# A minibinder against a BlaI/MecI/CopY family regulator

The target is a BlaI/MecI/CopY family transcriptional regulator from a Gemmatimonadales bacterium.

Target sequence: MNGLPEDVRTFLHQHVDSVEQLEVLLLLWRAPERGWTSEEVATAVYSHPSSVVRRLAMLLGQGLLREREPGCYQYAPRTADLHDTVTRLDHTYRERRVAVVTLIASKPIENVRAFSDAFRIRRKKEE

Starting binder, the first baseline: SERKEELEEEMEELEEDYTQFLRWVDRMEREGDEDDEELRPEMKDESRQFEEVMEEVRELLRRA

Co-folded model of the target and the binder:
């Protein structure tokens, strides 16, 4: 069923915590020669600058962006392999939109379920 | 209370994630073509899972 390329699935698990982060990454990837401010990115993805600043900082720390000057971000993957993965992610997202977004969205659902189960077990033992 | 604060933080993060997911769904329905309509059952299923987990956390918070 899943059919997502292994490197794309691994990348999503390791680097993409939210639909917003996916959209910010691919926005910059599509215009690789352009520098973007957080306000410009927020407008383009229909979000708020404060949320987008966090996403840009995460992507910068992951080696996917560079800061051309303070507050100006550009797609600049550190390695060719990383670039190849993002290119395949964009292709995968265009062809399998729901599968990609479901994979991203399921991470917090699974994490919270595991946390909830551990919380219930501990409470039962304390009773 | 340390555990309760952790649950409250997880709930806030989950609510934000669900909001972003729903915004994405809304955009797909506005910008999508008829082929995207085949994906609605999967999007509904994901929404149901979010709501189920959120209700589970709310119940734990009421007991904490």
């Amino acid at each position: 069923m899943n059919g997502l390329p292994e490197d794309v699935r691994t990348f999503l698990h390791q680097h993409v915590d939210s639909v917003e982060q996916l959209e910010v990454l691919l926005l910059l990837w599509r215009a690789p020669e352009r520098g973007w401010t957080s306000e410009e990115v927020a407008t383009a993805v229909y979000s708020h600058p404060s949320s987008v600043v966090r996403r840009l900082a995460m992507l910068l720390g992951q080696g996917l962006l560079r800061e051309r000057e303070p507050g100006c971000y550009q797609y600049a993957p550190r390695t060719a392999d990383l670039h190849d993965t993002v290119t395949r992610l964009d292709h995968t997202y265009r062809e399998r939109r729901v599968a990609v977004v479901t994979l991203i969205a399921s991470k917090p659902i699974e994490n919270v379920r595991a946390f909830s189960d551990a919380f219930r077990i501990r409470r039962k033992k304390e009773e | 209370s340390e555990r309760k604060e952790e649950l409250e933080e997880e709930m806030e993060e989950l609510e934000e994630d669900y909001t972003q997911f729903l915004r994405w769904v809304d955009r797909m329905e506005r910008e999508g073509d008829e082929d995207d309509e085949e994906l609605r059952p999967e999007m509904k299923d994901e929404s149901r899972q979010f709501e189920e987990v959120m209700e589970e956390v709310r119940e734990l918070l009421r007991r904490a």

All structures and binding effects here are computed rather than measured, and they could be mistaken.

## The first helix

Under the p.Asp17Tyr variant, interaction with the target is predicted to be essentially unaffected. Binder Asp17 rests against target Pro108. Tyrosine also reaches Ser18, Ile104 and Ala105, and hydrogen-bonds to the backbone of Val101 and Ala105. Meanwhile, binder Glu46 and Glu52 lose their polar bonds to target Ser106 and Arg113, which may cancel the gain. The baseline stays.

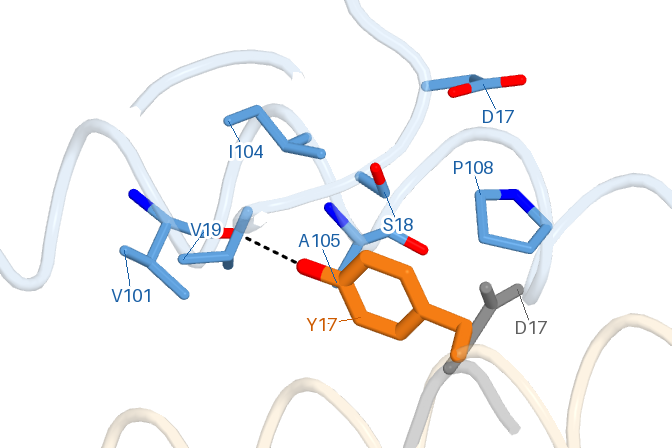
Binder p.Asp17Tyr near target Ser18, Ala105 and Pro108, with the old side chain gray, the new one orange and target residues blue. Each close-up shows one of several predicted models, with close polar atoms joined by dashes; the description keeps to bonds found in a majority of the models.

Note that p.Glu16Lys + p.Arg27Ala is expected to weaken the complex. Binder Glu16 only grazes the target, whereas Arg27 forms a salt bridge with target Glu23 and lies against Tyr46. Alanine cannot replace that charge or reach, a plausible cause, although this design cannot be placed reliably on the target. Neither substitution is kept.

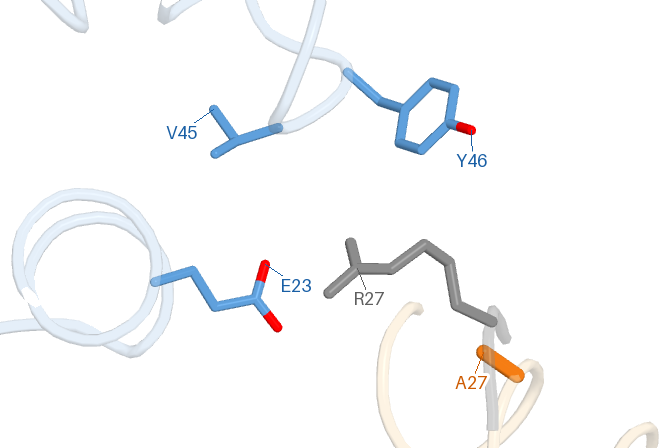
Binder p.Arg27Ala beside target Glu23 and Tyr46.

## Around target Val98 and Val112

With p.Leu39Asp + p.Glu56Val, the binder likely ranks above the baseline. Early in the second helix, Asp39 retains leucine's contact with target Val98 and adds a salt bridge to Arg96, while binder Asp36 pairs with target Arg97. Binder position 56 remains marginal, so charge complementarity at 39 is the likelier explanation. Both substitutions enter the baseline.

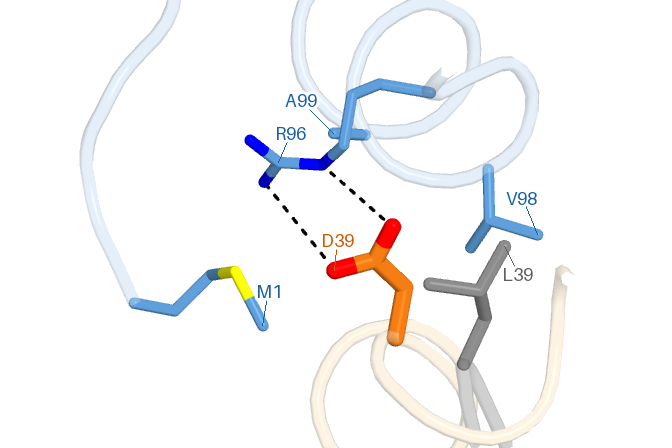
Binder p.Leu39Asp near target Arg96 and Val98, with the old binder laid onto the new pose.

The binder with p.Glu6Met + p.Trp24Phe is expected to bind more avidly than the baseline. In the first helix, neither residue at position 6 makes a lasting contact. Trp24 touches target Val19, Tyr93 and Val101, whereas Phe24 meets Arg97, Val98 and Val101. The smaller ring may fit this patch better, although binder Asp36 loses its salt bridge. The pair is carried forward.

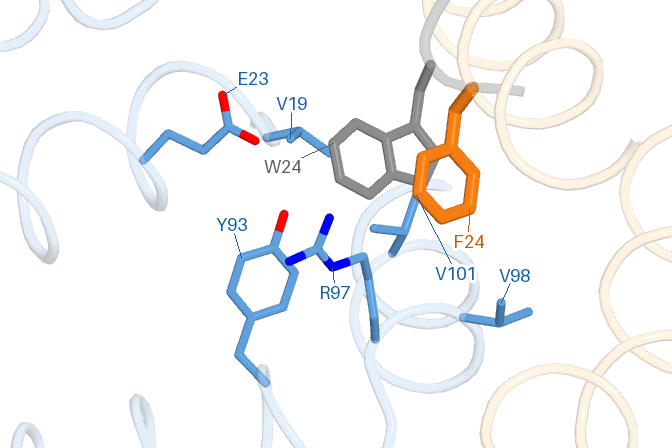
Binder p.Trp24Phe among target Val19, Tyr93, Arg97, Val98 and Val101.

Carrying p.Glu10Gln + p.Arg40Asn, the design is predicted to be a far weaker binder and is dropped. In the baseline, binder Glu10 lies against target Val112, and Arg40 only brushes target Val98. The variant has no dependable modelled arrangement, and these modest contacts do not explain so large a loss.

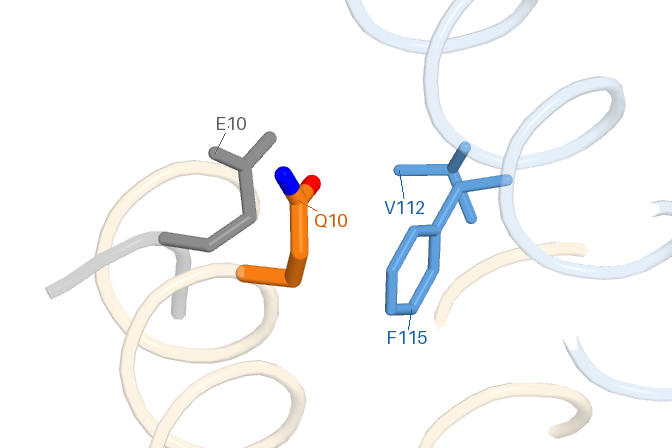
Binder p.Glu10Gln beside target Val112 and Phe115.

## The second helix and its neighbours

Under p.Asp39Trp + p.Leu60Tyr, interaction is predicted to be strongly disfavoured. Binder Asp39 pairs with target Arg96 and touches Val98 and Ala99, while binder Leu60 meets target Phe115 and Phe119. Lost charge or added bulk could be responsible, but the new rings cannot be located with confidence. The baseline stands.

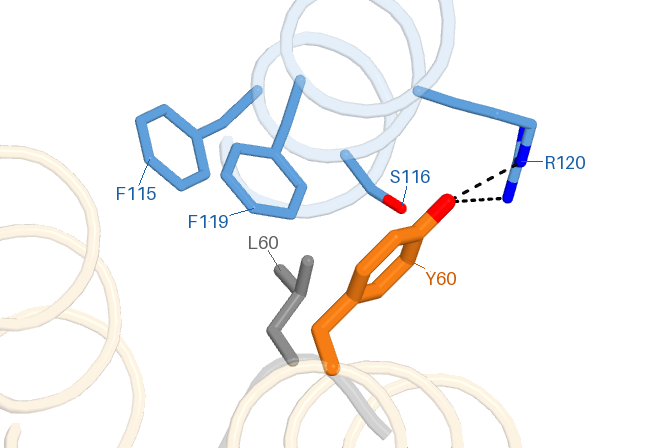
Binder p.Leu60Tyr near target Phe115, Ser116 and Phe119.

The pair p.Leu14Tyr + p.Glu46Met is expected to weaken the complex greatly. On the first helix, Tyr14 extends leucine's contact with target Val112 to Pro108 and Ile109. Binder Met46 keeps glutamate's neighbours but loses its hydrogen bond to the target Ser106 backbone. The salt bridge from binder Glu52 to target Arg113 also disappears, perhaps because the larger ring shifts the helices. Both substitutions are discarded.

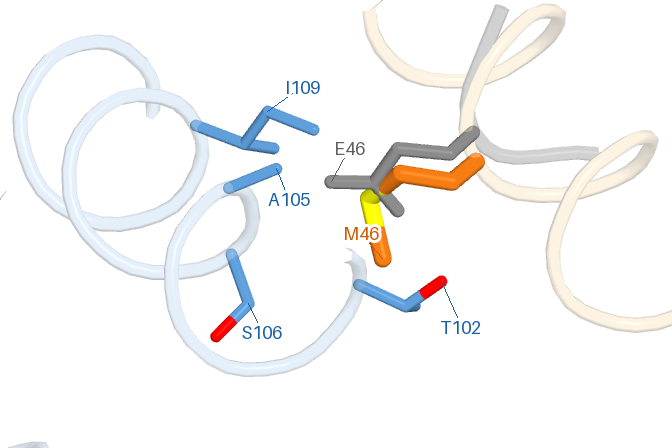
Binder p.Glu46Met beside target Thr102, Ala105, Ser106 and Ile109.

With p.Asp39Tyr alone, the binder likely ranks far below the baseline, which is retained. No convincing bound arrangement emerges. Tyrosine cannot reproduce aspartate's salt bridge to target Arg96, suggesting that a small acid suits this site better than an aromatic ring.

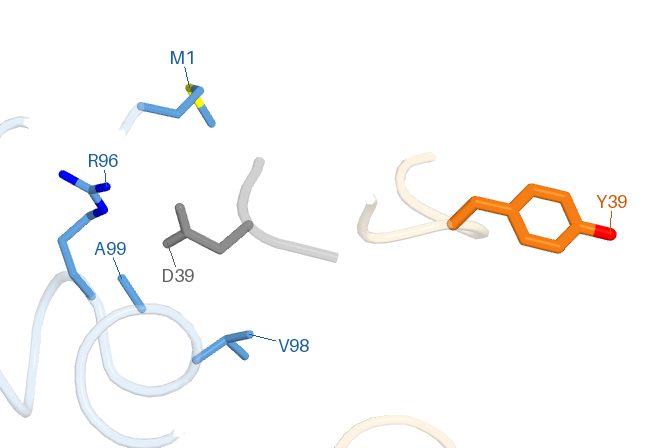
Binder p.Asp39Tyr, laid onto the earlier design's pose, near target Arg96, Val98 and Ala99.

The binder with p.Arg3Lys + p.Phe24Trp + p.Gln49Glu + p.Leu60Phe should, by prediction, bind far less avidly. In the baseline, binder Arg3 and Leu60 both touch target Phe119, Phe24 covers target Val98 and Val101, and Gln49 hydrogen-bonds to target Arg113. With all these sites altered and the new geometry uncertain, no single substitution can be blamed. None is kept.

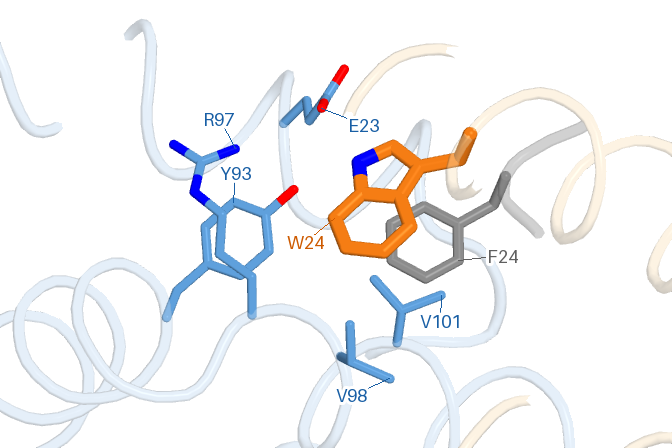
Binder p.Phe24Trp among target Tyr93, Arg97, Val98 and Val101.

Carrying p.Asp39Gln, the design is modelled as a much weaker binder, so Asp39 stays. Glutamine is polar but neutral, and longer than aspartate. Its contacts are unresolved, but the result suggests that polarity alone cannot replace the charge facing target Arg96.

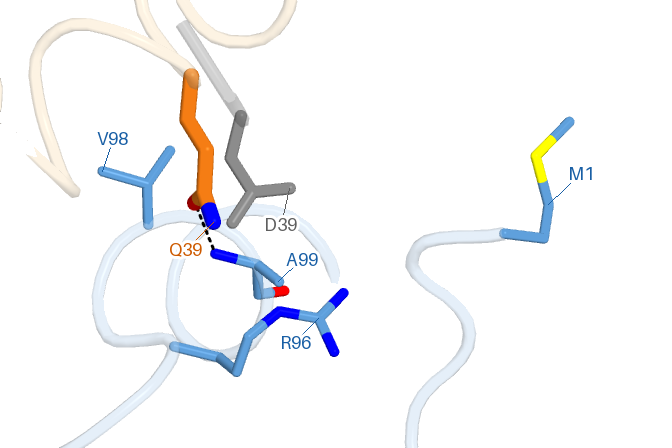
Binder p.Asp39Gln near target Arg96, Val98 and Ala99.

Under p.Glu46Thr, interaction is predicted to be favoured, and threonine joins the baseline. Binder Glu46 touches target Thr102, Ala105, Ser106 and Ile109 and bonds to the Ser106 backbone, whereas threonine touches only Thr102. Contacts alone do not explain the gain. A short, neutral residue may avoid the cost of partly burying a carboxylate.

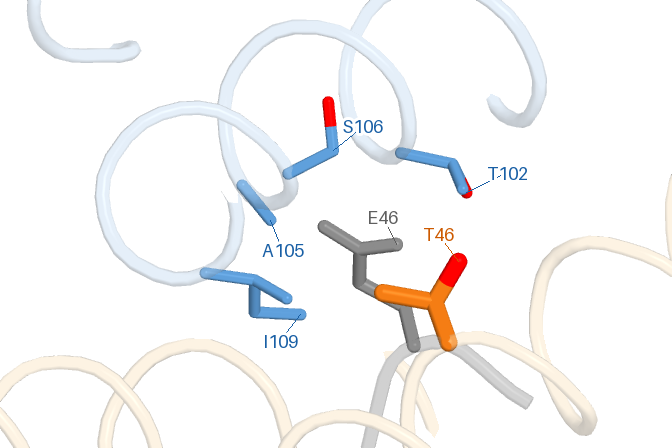
Binder p.Glu46Thr beside target Thr102, Ala105, Ser106 and Ile109.

Note that p.Gln49Trp + p.Val57Leu is expected to weaken the complex severely. Binder Gln49 lies against target Ile109 and hydrogen-bonds to Arg113, while binder Val57 scarcely reaches target Val112. Larger side chains may crowd this face and forfeit the bond, though the variant's placement is unreliable. The pair is dropped.

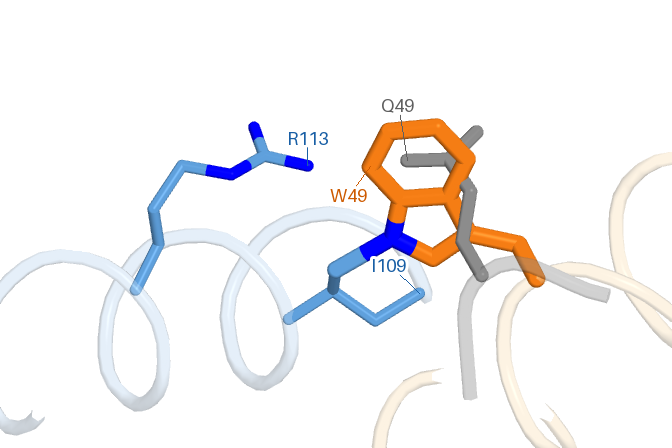
Binder p.Gln49Trp beside target Ile109 and Arg113.

With p.Leu7Met + p.Asp39Asn, the binder likely ranks far below the baseline and is set aside. Its docking is unresolved. Asparagine has roughly aspartate's shape without its charge, which again points to the salt bridge with target Arg96. Replacing binder Leu7, which touches target Phe115, may also contribute.

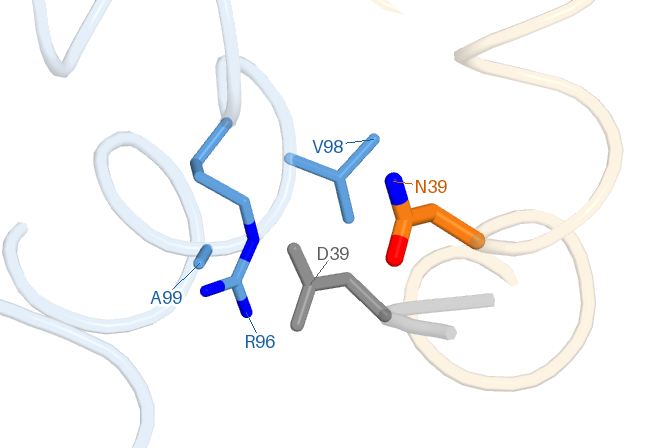
Binder p.Asp39Asn near target Arg96, Val98 and Ala99.

## The edges of the interface

The binder with p.Arg63Asp is expected to bind about as avidly as the baseline. Near the binder's C terminus, Arg63 sits close to the similarly charged target Arg123. Aspartate removes that repulsion but finds no steady partner, suggesting that this charge matters little. Arg63 remains.

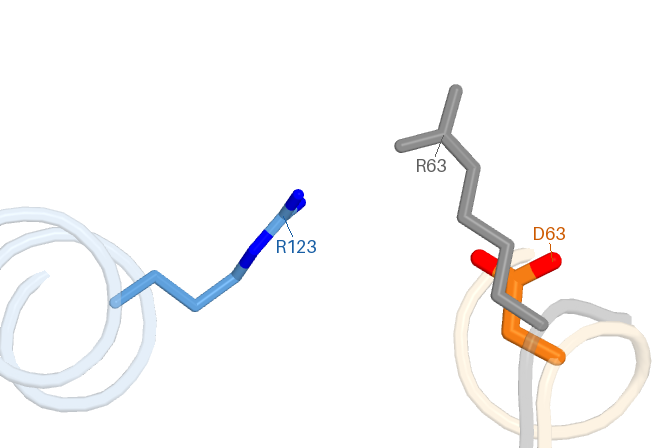
Binder p.Arg63Asp near target Arg123.

Carrying p.Phe24Ile + p.Glu38Asp + p.Asp39Tyr + p.Glu52Ile, the design is predicted to be a far weaker binder. It removes the acids paired with target Arg96 and Arg113, replaces the ring against Val101 and shortens the residue touching Asn2. No trustworthy complex emerges. Tyr39, already unfavourable alone, may suffice to explain this, and the baseline stands.

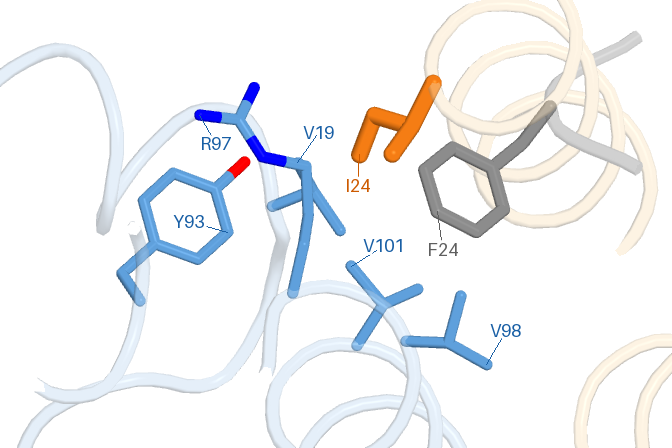
Binder p.Phe24Ile among target Val19, Arg97, Val98 and Val101.

Under p.Gln20Glu + p.Glu34Asp + p.Glu42Met + p.Met43Leu, interaction is predicted to be favoured. Binder position 20, previously without a steady partner, now hydrogen-bonds to the backbone of target Val19 and Glu20, a role that suits a carboxylate. Binder Met42 keeps glutamate's contact with target Thr102 and extends its nonpolar chain to Met1 and Ala99. Binder position 43 stays against target Val98, and loop position 34 stays free. Elsewhere, binder Arg3 and Arg27 gain salt bridges to target Glu126 and Glu23. All four substitutions are kept, their separate contributions unknown.

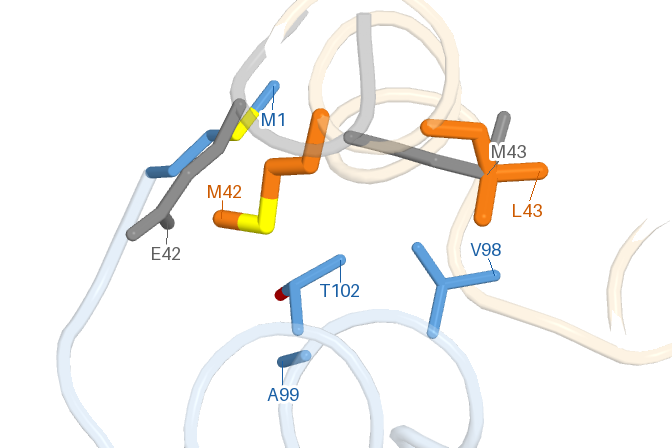
Binder p.Glu42Met + p.Met43Leu near target Met1, Val98, Ala99 and Thr102.

The pair p.Glu10Lys + p.Phe24Glu is expected to strengthen the complex and is adopted. Binder position 10 moves from target Val112 to Phe115, whose ring may suit lysine's long chain. Binder position 24 leaves target Arg97, Val98 and Val101 for Val19. Binder Met28 now reaches target Val101, and binder Glu31 pairs with target Arg97, which may compensate for the lost ring.

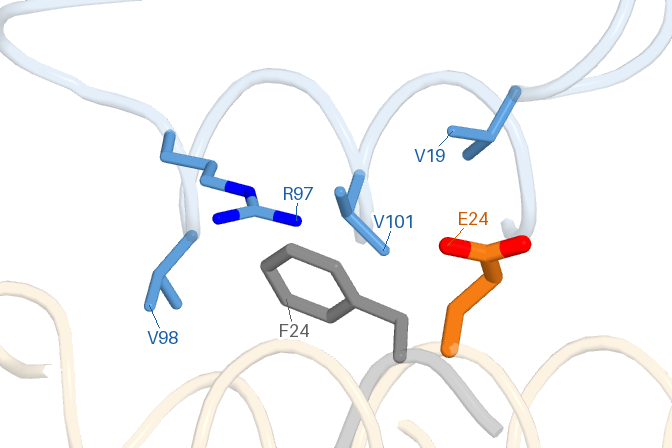
Binder p.Phe24Glu among target Val19, Arg97, Val98 and Val101.

## The whole interface

This last design is the best overall, and it is predicted to bind far better than the start.

Final sequence: SERKEMLEEKMEELEEDYTEFLREVDRMEREGDDDDEEDRPMLKDTSRQFEEVMEVVRELLRRA

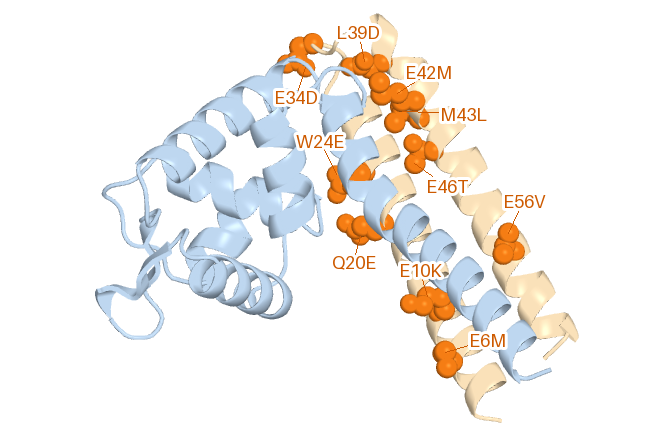
The final complex, with the target pale blue, the binder pale orange and side chains that differ from the start as orange spheres.

The predictions favour a binder that lays nonpolar side chains along the target from Val98 to Phe119. Binder Phe21, Met28, Met42 and Leu43 cover the stretch from Val98 to Ala105. Binder Leu14, Phe50 and Val53 meet the stretch from Pro108 to Arg113, and binder Leu7 and Leu60 lie at the aromatic end, around target Phe115 and Phe119.

Around this strip, they favour acids facing target Arg96 and Arg97. The clearest case is binder Asp39, where every design that replaces it fares far worse. A small, neutral threonine at binder position 46 also has support from a single substitution. Binder Glu20 at the target backbone, Arg27 opposite target Glu23, Gln49 opposite target Arg113, and the binder's Lys10 and Glu24 are supported only by combined changes.

The main thing to avoid is losing the charge at binder position 39. Aromatic residues at binder positions 14, 49 and 60 also warrant caution, since each appears only in combinations predicted to bind much more weakly.